# Side-chain substitutions in a minibinder against a DUF3887 domain

The surface covered by the binder runs from a helical region, rich in leucine and aromatic residues, across the edge and face of a β-sheet to a proline-rich tail. It belongs to the target, a DUF3887 domain-containing protein from Mycobacteriaceae.

Target sequence: MLPDQVALATLDEIVRGDYPAAAADFNPTMQSLLPTQALQQSWDLYQQVFGAYQSHGVPENIQRGDVTVVNVPLQMTRRPGQFRLSVQPDGTVASLTFLKEGVPVP

Starting binder, 93 residues: MIKAKTFEELKKDVLKEAKKYEKKKSGKIAYEIDYKGNKIKLIFSDDGKLFIKVVPLNKKSFIFFIANYKEFGKKNIKEVVDYLIENAKEFLE

Backbone model:
Amino acid sequence: MLPDQVALATLDEIVRGDYPAAAADFNPTMQSLLPTQALQQSWDLYQQVFGAYQSHGVPENIQRGDVTVVNVPLQMTRRPGQFRLSVQPDGTVASLTFLKEGVPVP
Amino acid sequence: MIKAKTFEELKKDVLKEAKKYEKKKSGKIAYEIDYKGNKIKLIFSDDGKLFIKVVPLNKKSFIFFIANYKEFGKKNIKEVVDYLIENAKEFLE
Repeated sequence: MLPDQVALATLDEIVRGDYPAAAADFNPTMQSLLPTQALQQSWDLYQQVFGAYQSHGVPENIQRGDVTVVNVPLQMTRRPGQFRLSVQPDGTVASLTFLKEGVPVP
Repeated sequence: MIKAKTFEELKKDVLKEAKKYEKKKSGKIAYEIDYKGNKIKLIFSDDGKLFIKVVPLNKKSFIFFIANYKEFGKKNIKEVVDYLIENAKEFLE
């Protein structure tokens, strides 16, 4: 699956509340850091601050070495955000973050 | 547990702990800072990831901010810490 397809599928699973499916492609470090309950709690807190999820925009892929960083713009009821997910060459997820709008990939 | 009274103190405390981990680069280390009642937990993993767990005051949830040195290229530890803590700012009460 292409990196932007991975990111959009993961976001859809989070939005639907299917956190086990959303975490299925996490690499081992990510599975340890963000077990499904932690992912759910993080998304809940993000929405408490940014408002309820409405929709997403077009993903942007940014290459950083062998990792592809995918940024997905988010429309939320209080302020816009972005969903950032990093995909390794083997197709696994190396990082996942809910951010405010406009944070550059470092 | 260390208490930070200002955002600048918080950044300095986080940076101080991140530099200690950078020198060790071994084992998993957790460190906690109280900032105005918010709990900020720093967690460092063996594979070179840094992340910050933020538990805001009066919330039962938390959010993570993760940095991977590979994604940051040749950025120094201060730039990584600044990235993480500035992203956390939106969730501090």

All structures here are computed, and every change in binding is a prediction model's judgement of the interface, with nothing measured. Each round alters the current lead, the best design up to that point. Substituted positions always belong to the binder.

## 1. Lys70Arg

Lys70, in a binder loop, has no steady contact with the target. With Lys70Arg the design scores level with the starting binder, which remains the lead. The arginine forms a salt bridge with target Asp66 and lies against Val67 and Gln88, but binder Ser61 loses its contacts, which may offset any gain.

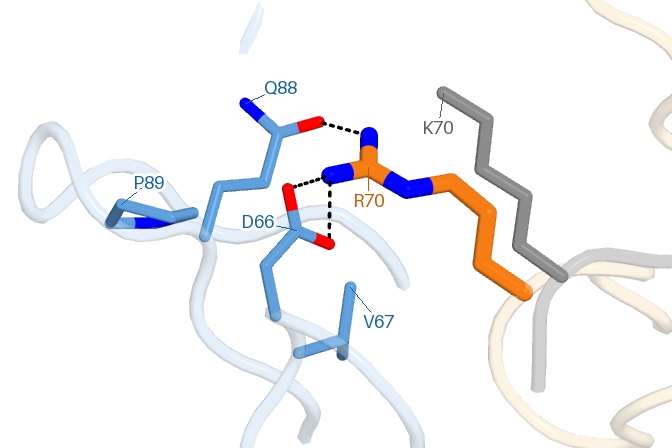
Lys70Arg near target Asp66, Val67 and Gln88, with the old side chain gray, the new one orange and target residues blue. These views use one predicted model apiece and draw its polar contacts as dashes; the text follows the consensus of the predictions, so the two can differ.

## 2. Phe64Tyr/Asn87His

Phe64, on the binder's fourth strand, rests on target Leu34, and Asn87, on its second helix, meets target Leu99. Phe64Tyr/Asn87His is predicted to weaken binding and is dropped. The model finds no reliable placement for it, and the two effects cannot be separated.

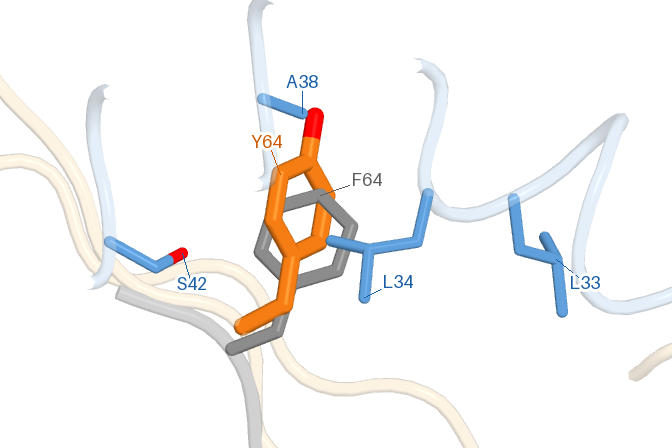
Phe64Tyr beside target Leu33, Leu34, Ala38 and Ser42.

## 3. Ile66Phe/Tyr83Ser

Ile66, also on the fourth strand, touches target Met30, while helical Tyr83 hydrogen-bonds to target Arg84 and lies against Val103 and Pro106. Ile66Phe/Tyr83Ser scores far below the current lead. Its docking is uncertain; phenylalanine may crowd the interface, or serine may be too short to replace the tyrosine.

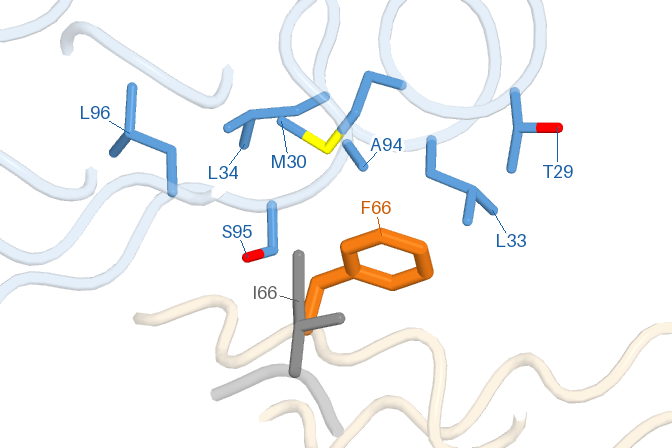
Ile66Phe among target Met30, Leu33, Ser95 and Leu96.

## 4. Phe62Arg/Phe64Glu/Phe65His/Ile66Val

Loop residue Phe62 touches target Ala38 and Gln41 and hydrogen-bonds through its backbone to Ser42. Phe64 meets the target at Leu34, Phe65 at Thr97 and Leu99, and Ile66 at Met30. By the model, the fourfold variant is much less likely to bind. No trustworthy complex emerges, plausibly because charged and polar groups now face a largely nonpolar surface.

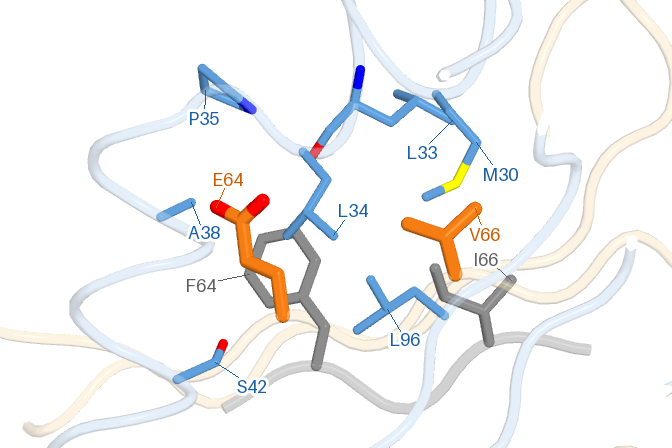
Ile66Val and Phe64Glu near target Met30, Leu33, Leu34 and Ala38.

## 5. Phe51Ser

Phe51, on the binder's third strand, leans on target Leu33. Phe51Ser is predicted to strengthen binding and becomes the current lead. Serine keeps that contact, and binder Ile43 now reaches the same leucine, suggesting that the ring obstructed a closer fit.

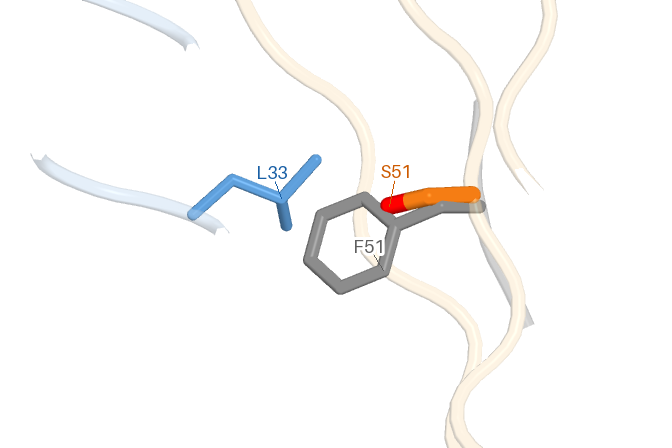
Phe51Ser beside target Leu33.

## 6. Ile66Thr

In the new lead, Ile66 touches target Met30, Leu33 and Ser95. Ile66Thr scores lower and is set aside. Threonine retains only Ser95, while binder Lys49 loses its packing against target Ala94 and binder Ser51 leaves Leu33. In this setting, the smaller, polar side chain apparently loosens the surrounding packing.

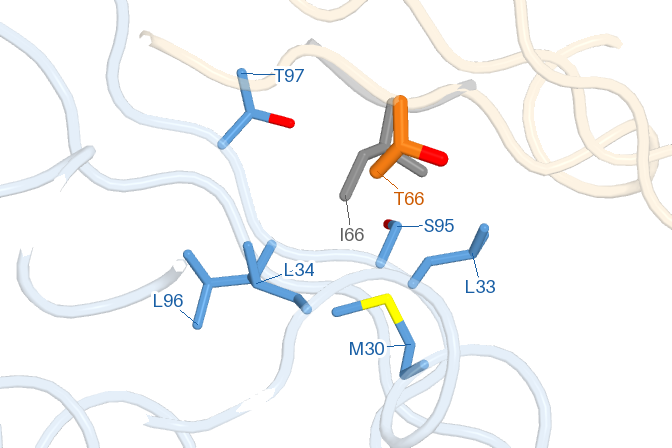
Ile66Thr near target Met30, Leu33 and Ser95.

## 7. Phe91Tyr

Phe91, on the binder's second helix, sits against target Leu45, Tyr46, Val49 and Phe50. The model finds Phe91Tyr less likely to bind than the current lead. Tyrosine loses Phe50 while keeping the others, so the added hydroxyl may shift the ring within this hydrophobic patch.

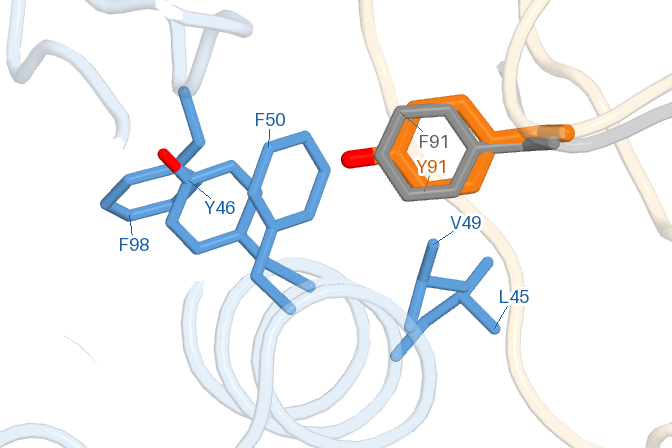
Phe91Tyr against target Leu45, Tyr46, Val49 and Phe50.

## 8. Lys49Ile/Lys70Arg

Lys49, on the third strand, touches target Thr29, Met30 and Ala94 and hydrogen-bonds to the Ala94 backbone; Lys70 has no lasting partner. Lys49Ile/Lys70Arg scores above the current lead and replaces it. Isoleucine keeps only Thr29, while arginine lies along target Val67 and Gln88 and hydrogen-bonds to the latter. Lys70Arg made no difference earlier, which hints at a benefit from removing the charge at 49, although that substitution is never tested alone.

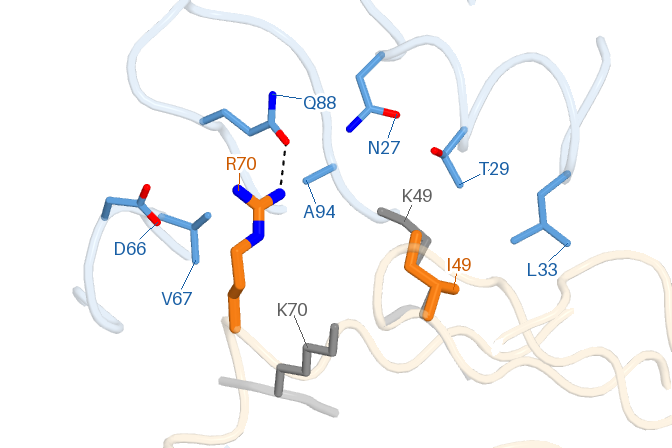
Lys49Ile and Lys70Arg with target Thr29, Ala94, Val67 and Gln88.

## 9. Ile66Thr

Ile66 still contacts target Met30, Leu33 and Ser95, now with Ile49 nearby in the binder. Ile66Thr is predicted to weaken binding here and is not kept. Threonine hydrogen-bonds to target Thr97 and the Leu96 backbone, and Ile49 spreads onto Met30 and Leu33. However, threonine gives up the isoleucine's packing and binder Phe65 loses target Leu99, a trade that seems unfavorable in this design.

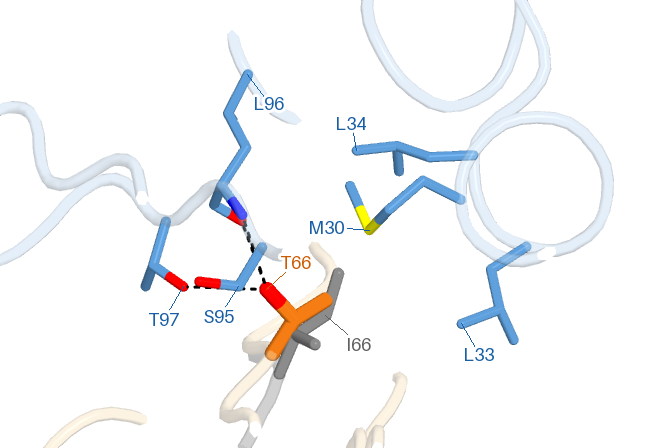
Ile66Thr beside target Met30, Leu96 and Thr97.

## 10. Phe91Ile

Phe91Ile replaces the ring lying on target Leu45, Tyr46, Val49 and Phe50 with a branched side chain. The variant falls far below the current lead, and the model cannot place it with confidence. Hydrophobicity alone seems insufficient, probably because the patch suits a broad, flat ring.

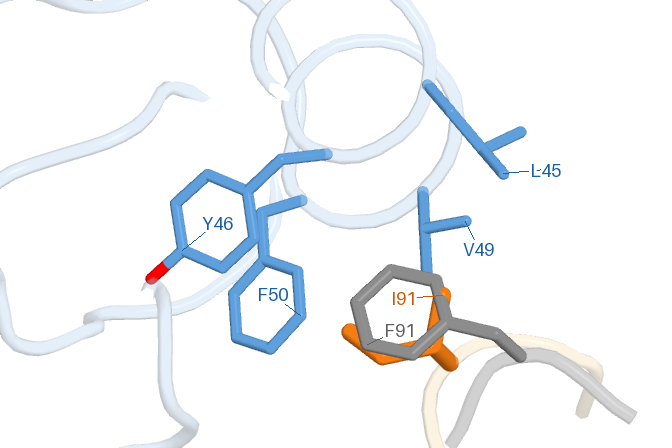
Phe91Ile near target Leu45, Tyr46, Val49 and Phe50.

## 11. Phe62Pro/Phe64Ile/Ile66Leu/Glu71Pro

Phe62 and Phe64 cover the target from Leu33 to Gln41, both hydrogen-bonding to Ser42, and Ile66 meets Met30, Leu33 and Ser95. Glu71, in a binder loop, touches target Val69 and hydrogen-bonds to Ser86 and Ser95. Predicted binding is much weaker with these four substitutions. The arrangement is unresolved; proline cannot reproduce the glutamate's side-chain hydrogen bonds, but other causes are possible.

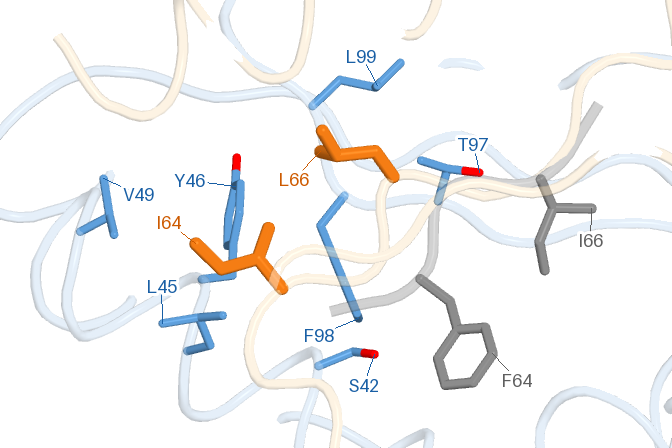
Ile66Leu and Phe64Ile laid onto the earlier design's pose, near target Ser42, Leu45, Tyr46 and Thr97.

## 12. Gly73Val

Gly73 lies in a binder loop without a steady target partner. Gly73Val is far less likely to bind, by the model, and yields no convincing complex. Contacts do not explain this, though valine may restrict the loop in a way this particular design cannot accommodate.

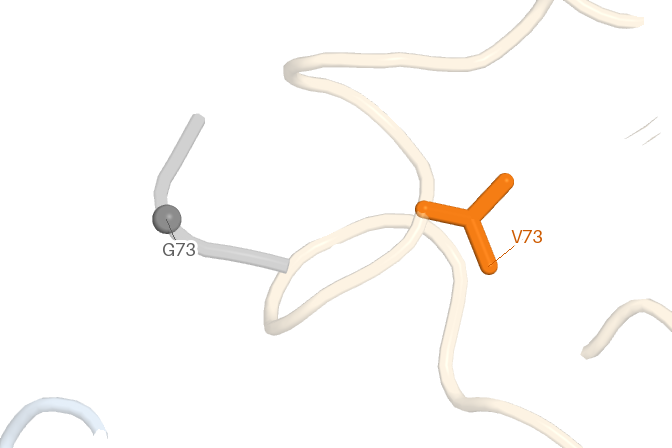
Gly73Val laid onto the earlier design's pose, with no target residue close enough to be drawn.

## 13. Phe62Pro/Phe65Leu/Ile66Thr/Gly73Val

Before these substitutions, Phe62 meets the target at Ala38, Gln41 and Ser42, Phe65 at Thr97 and Leu99, and Ile66 at Met30, Leu33 and Ser95; Gly73 has no regular contact. The combination is predicted to strengthen binding and becomes the current lead.

Pro62 keeps target Gln41, and Leu65 keeps Thr97. Thr66 retains Met30 and Ser95 while hydrogen-bonding to the target's Leu96 backbone and, through its own backbone, to Thr97. Val73 lies against target Arg64 and makes a backbone hydrogen bond with Pro106. Binder Ile49 gains target Met30, Leu33 and Ala94, although binder Lys75 leaves Pro106.

Ile66Thr and Gly73Val each scored lower alone, so their effects depend on their neighbors. Removing the rings at 62 and 65 may let the strand and loop settle differently, but no single substitution can take the credit.

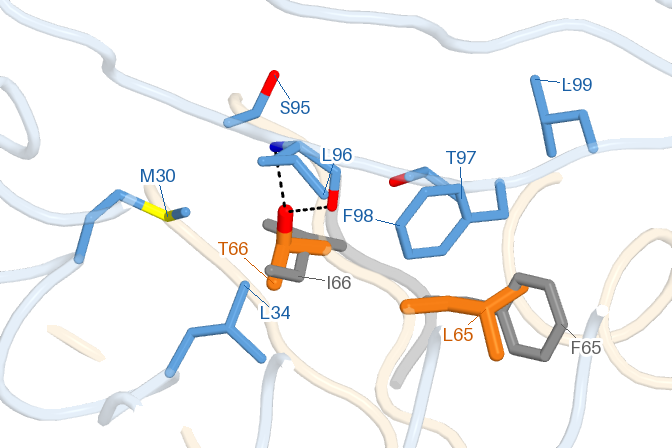
Ile66Thr and Phe65Leu near target Met30, Leu96, Thr97 and Leu99.

## 14. Ile43Val/Phe91Tyr

Ile43, on the second strand, touches target Leu33, and Phe91 covers target Leu45, Tyr46, Val49 and Phe50. Ile43Val/Phe91Tyr leaves predicted binding about unchanged, and the lead stands. Valine still reaches Leu33, whereas tyrosine keeps only Leu45 and Val49. The contacts do not show why tyrosine is better tolerated here than in round 7.

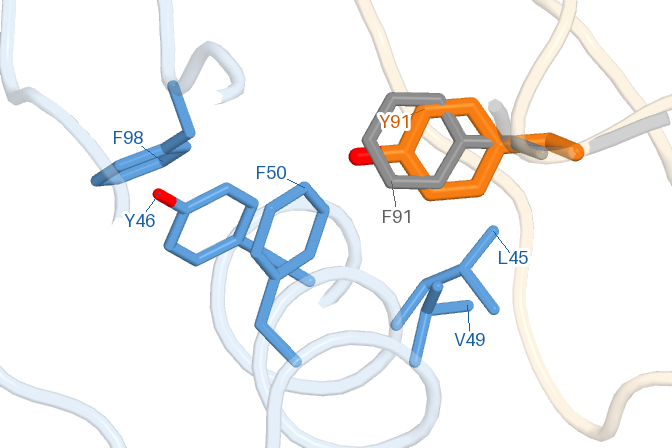
Phe91Tyr beside target Leu45, Tyr46, Val49 and Phe50.

## 15. Leu57Lys/Phe64Tyr

Loop residue Leu57 has no steady target contact, while Phe64 rests on target Leu34 and Ala38 with a backbone hydrogen bond to Ser42. Leu57Lys/Phe64Tyr scores above the current lead and is carried forward. Tyrosine preserves those interactions, lysine finds no partner, and binder Phe91 loses target Leu45, so contacts leave the gain unexplained. Since Tyr64 is acceptable here, the result of round 2 may reflect Asn87His or the different background.

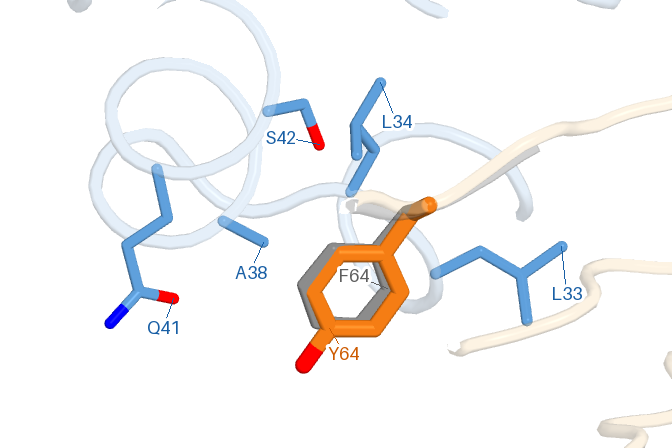
Phe64Tyr near target Leu34, Ala38 and Ser42.

## 16. Val54Ala/Ser61Phe/Leu65Ile/Tyr83Val

Val54 only grazes target Leu45, and Ser61 brushes Gln41 and Leu45. Leu65 touches target Thr97, while Tyr83 engages target Arg84 and Pro106. Together the substitutions are predicted to weaken binding sharply, leaving the binder's position uncertain. As in round 3, losing the tyrosine's ring and hydroxyl is a plausible but unisolated cause.

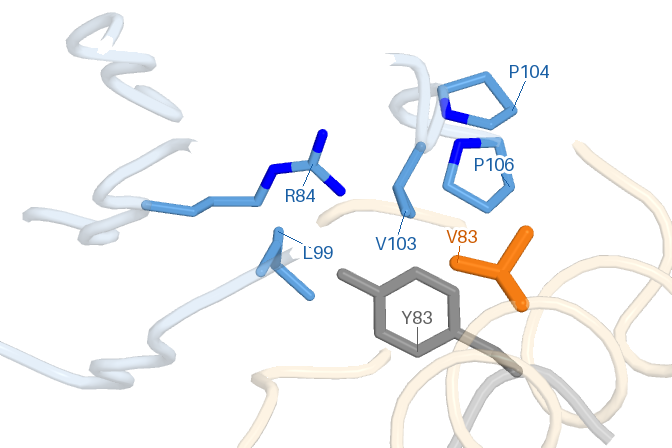
Tyr83Val near target Arg84, Val103 and Pro106.

## 17. Tyr64Phe/Leu65Asn

Tyr64 contacts target Leu34, Ala38 and Ser42, and Leu65 lies on target Thr97. Tyr64Phe/Leu65Asn scores well below the current lead, with no dependable docking. Earlier leads carried Phe64, so suspicion falls mainly on asparagine, which is polar and a poor strand former.

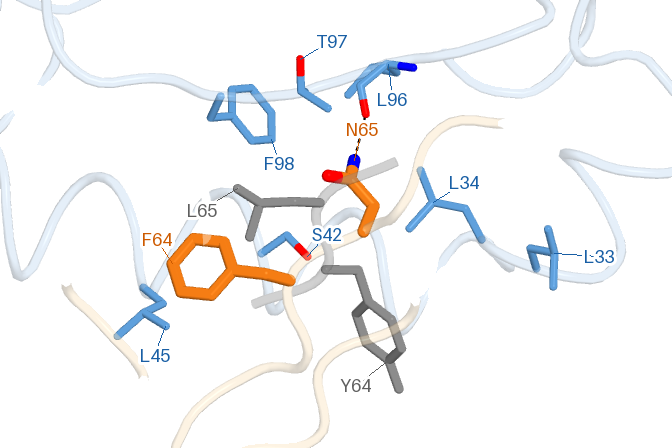
Tyr64Phe and Leu65Asn near target Leu34, Ser42 and Thr97.

## 18. Ser61Asp/Ile63Asn/Glu71Leu/Glu90Gln

Ser61 is marginal to the interface, while Ile63 on the fourth strand fits against target Ser42, Leu45 and Tyr46. Glu71 hydrogen-bonds to target Arg64, Ser86 and Ser95, and helical Glu90 forms salt bridges with target Arg79 and Lys100. The model judges the variant much less likely to bind and settles on no clear complex. Nonpolar packing, hydrogen bonding and charge pairing are presumably all disturbed together.

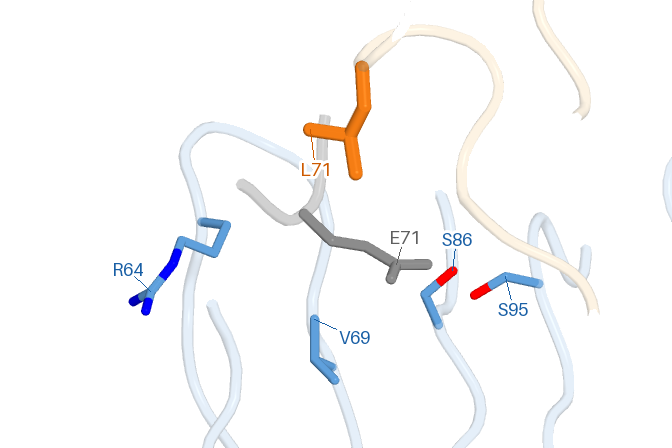
Glu71Leu laid onto the earlier design's pose, among target Arg64, Val69, Ser86 and Ser95.

## 19. Tyr64Trp/Leu65Ala/Ala67Thr/Glu71Arg

Tyr64 covers target Leu34 and Ala38, Leu65 meets Thr97, Ala67 skims Ser95, and Glu71 bonds to Arg64, Ser86 and Ser95. These substitutions are predicted to weaken binding greatly, and the lead is retained. With no credible pose the cause is open, although arginine at 71 would bring a positive charge near target Arg64.

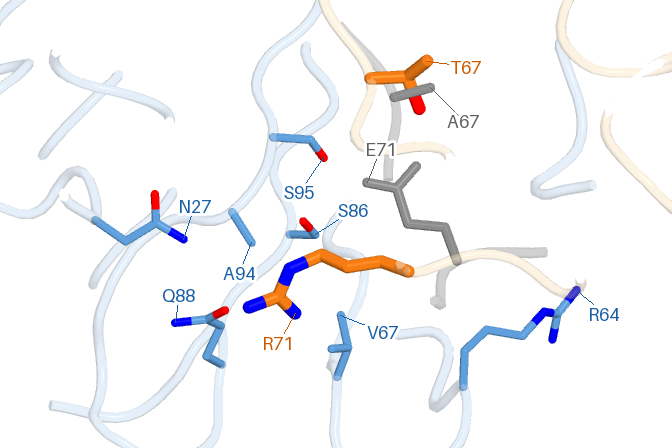
Glu71Arg and Ala67Thr laid onto the earlier design's pose, near target Arg64, Ser86 and Ser95.

## The final design and the target's preferences

The best design is the lead from round 15, carrying Lys49Ile/Phe51Ser/Leu57Lys/Phe62Pro/Phe64Tyr/Phe65Leu/Ile66Thr/Lys70Arg/Gly73Val. It scores far above the starting binder, with a confidently predicted interface.

Final binder: MIKAKTFEELKKDVLKEAKKYEKKKSGKIAYEIDYKGNKIKLIFSDDGILSIKVVPKNKKSPIYLTANYREFVKKNIKEVVDYLIENAKEFLE

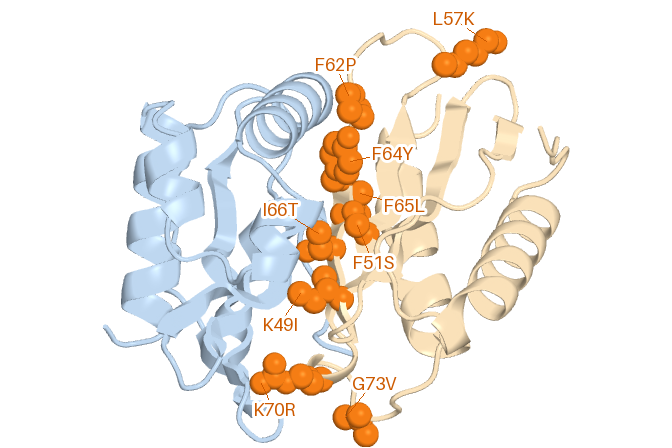
The whole final complex, with the target pale blue, the binder pale orange and side chains that differ from the start as orange spheres.

The predictions favor nonpolar cover for the target's helices. Binder Ile63 and Phe91 serve the patch around target Tyr46, an aromatic ring at 64 covers Leu34 and Ala38, and Ile43, Ile49 and a small residue at 51 gather around Leu33. Against the target's sheet, position 65 appears to suit leucine or phenylalanine, while Thr66 and Val73 are favored only in the combination with Pro62 and Leu65.

Polar partners in the binder complete the modelled interface: Arg70 for target Asp66 and Gln88, Glu71 for Ser86 and Ser95, Tyr83 for Arg84, and Glu90 for Arg79 and Lys100. Variants replacing Glu71, Tyr83 or Glu90 all score much lower, though always with other substitutions present.

The predictions argue against isoleucine at 91, find no advantage in tyrosine there, and, less directly, disfavor polar or charged replacements for the hydrophobic residues at 63 to 65. They also caution against changing position 66 or 73 alone, since the preferred side chain there depends on the surrounding strand and loop.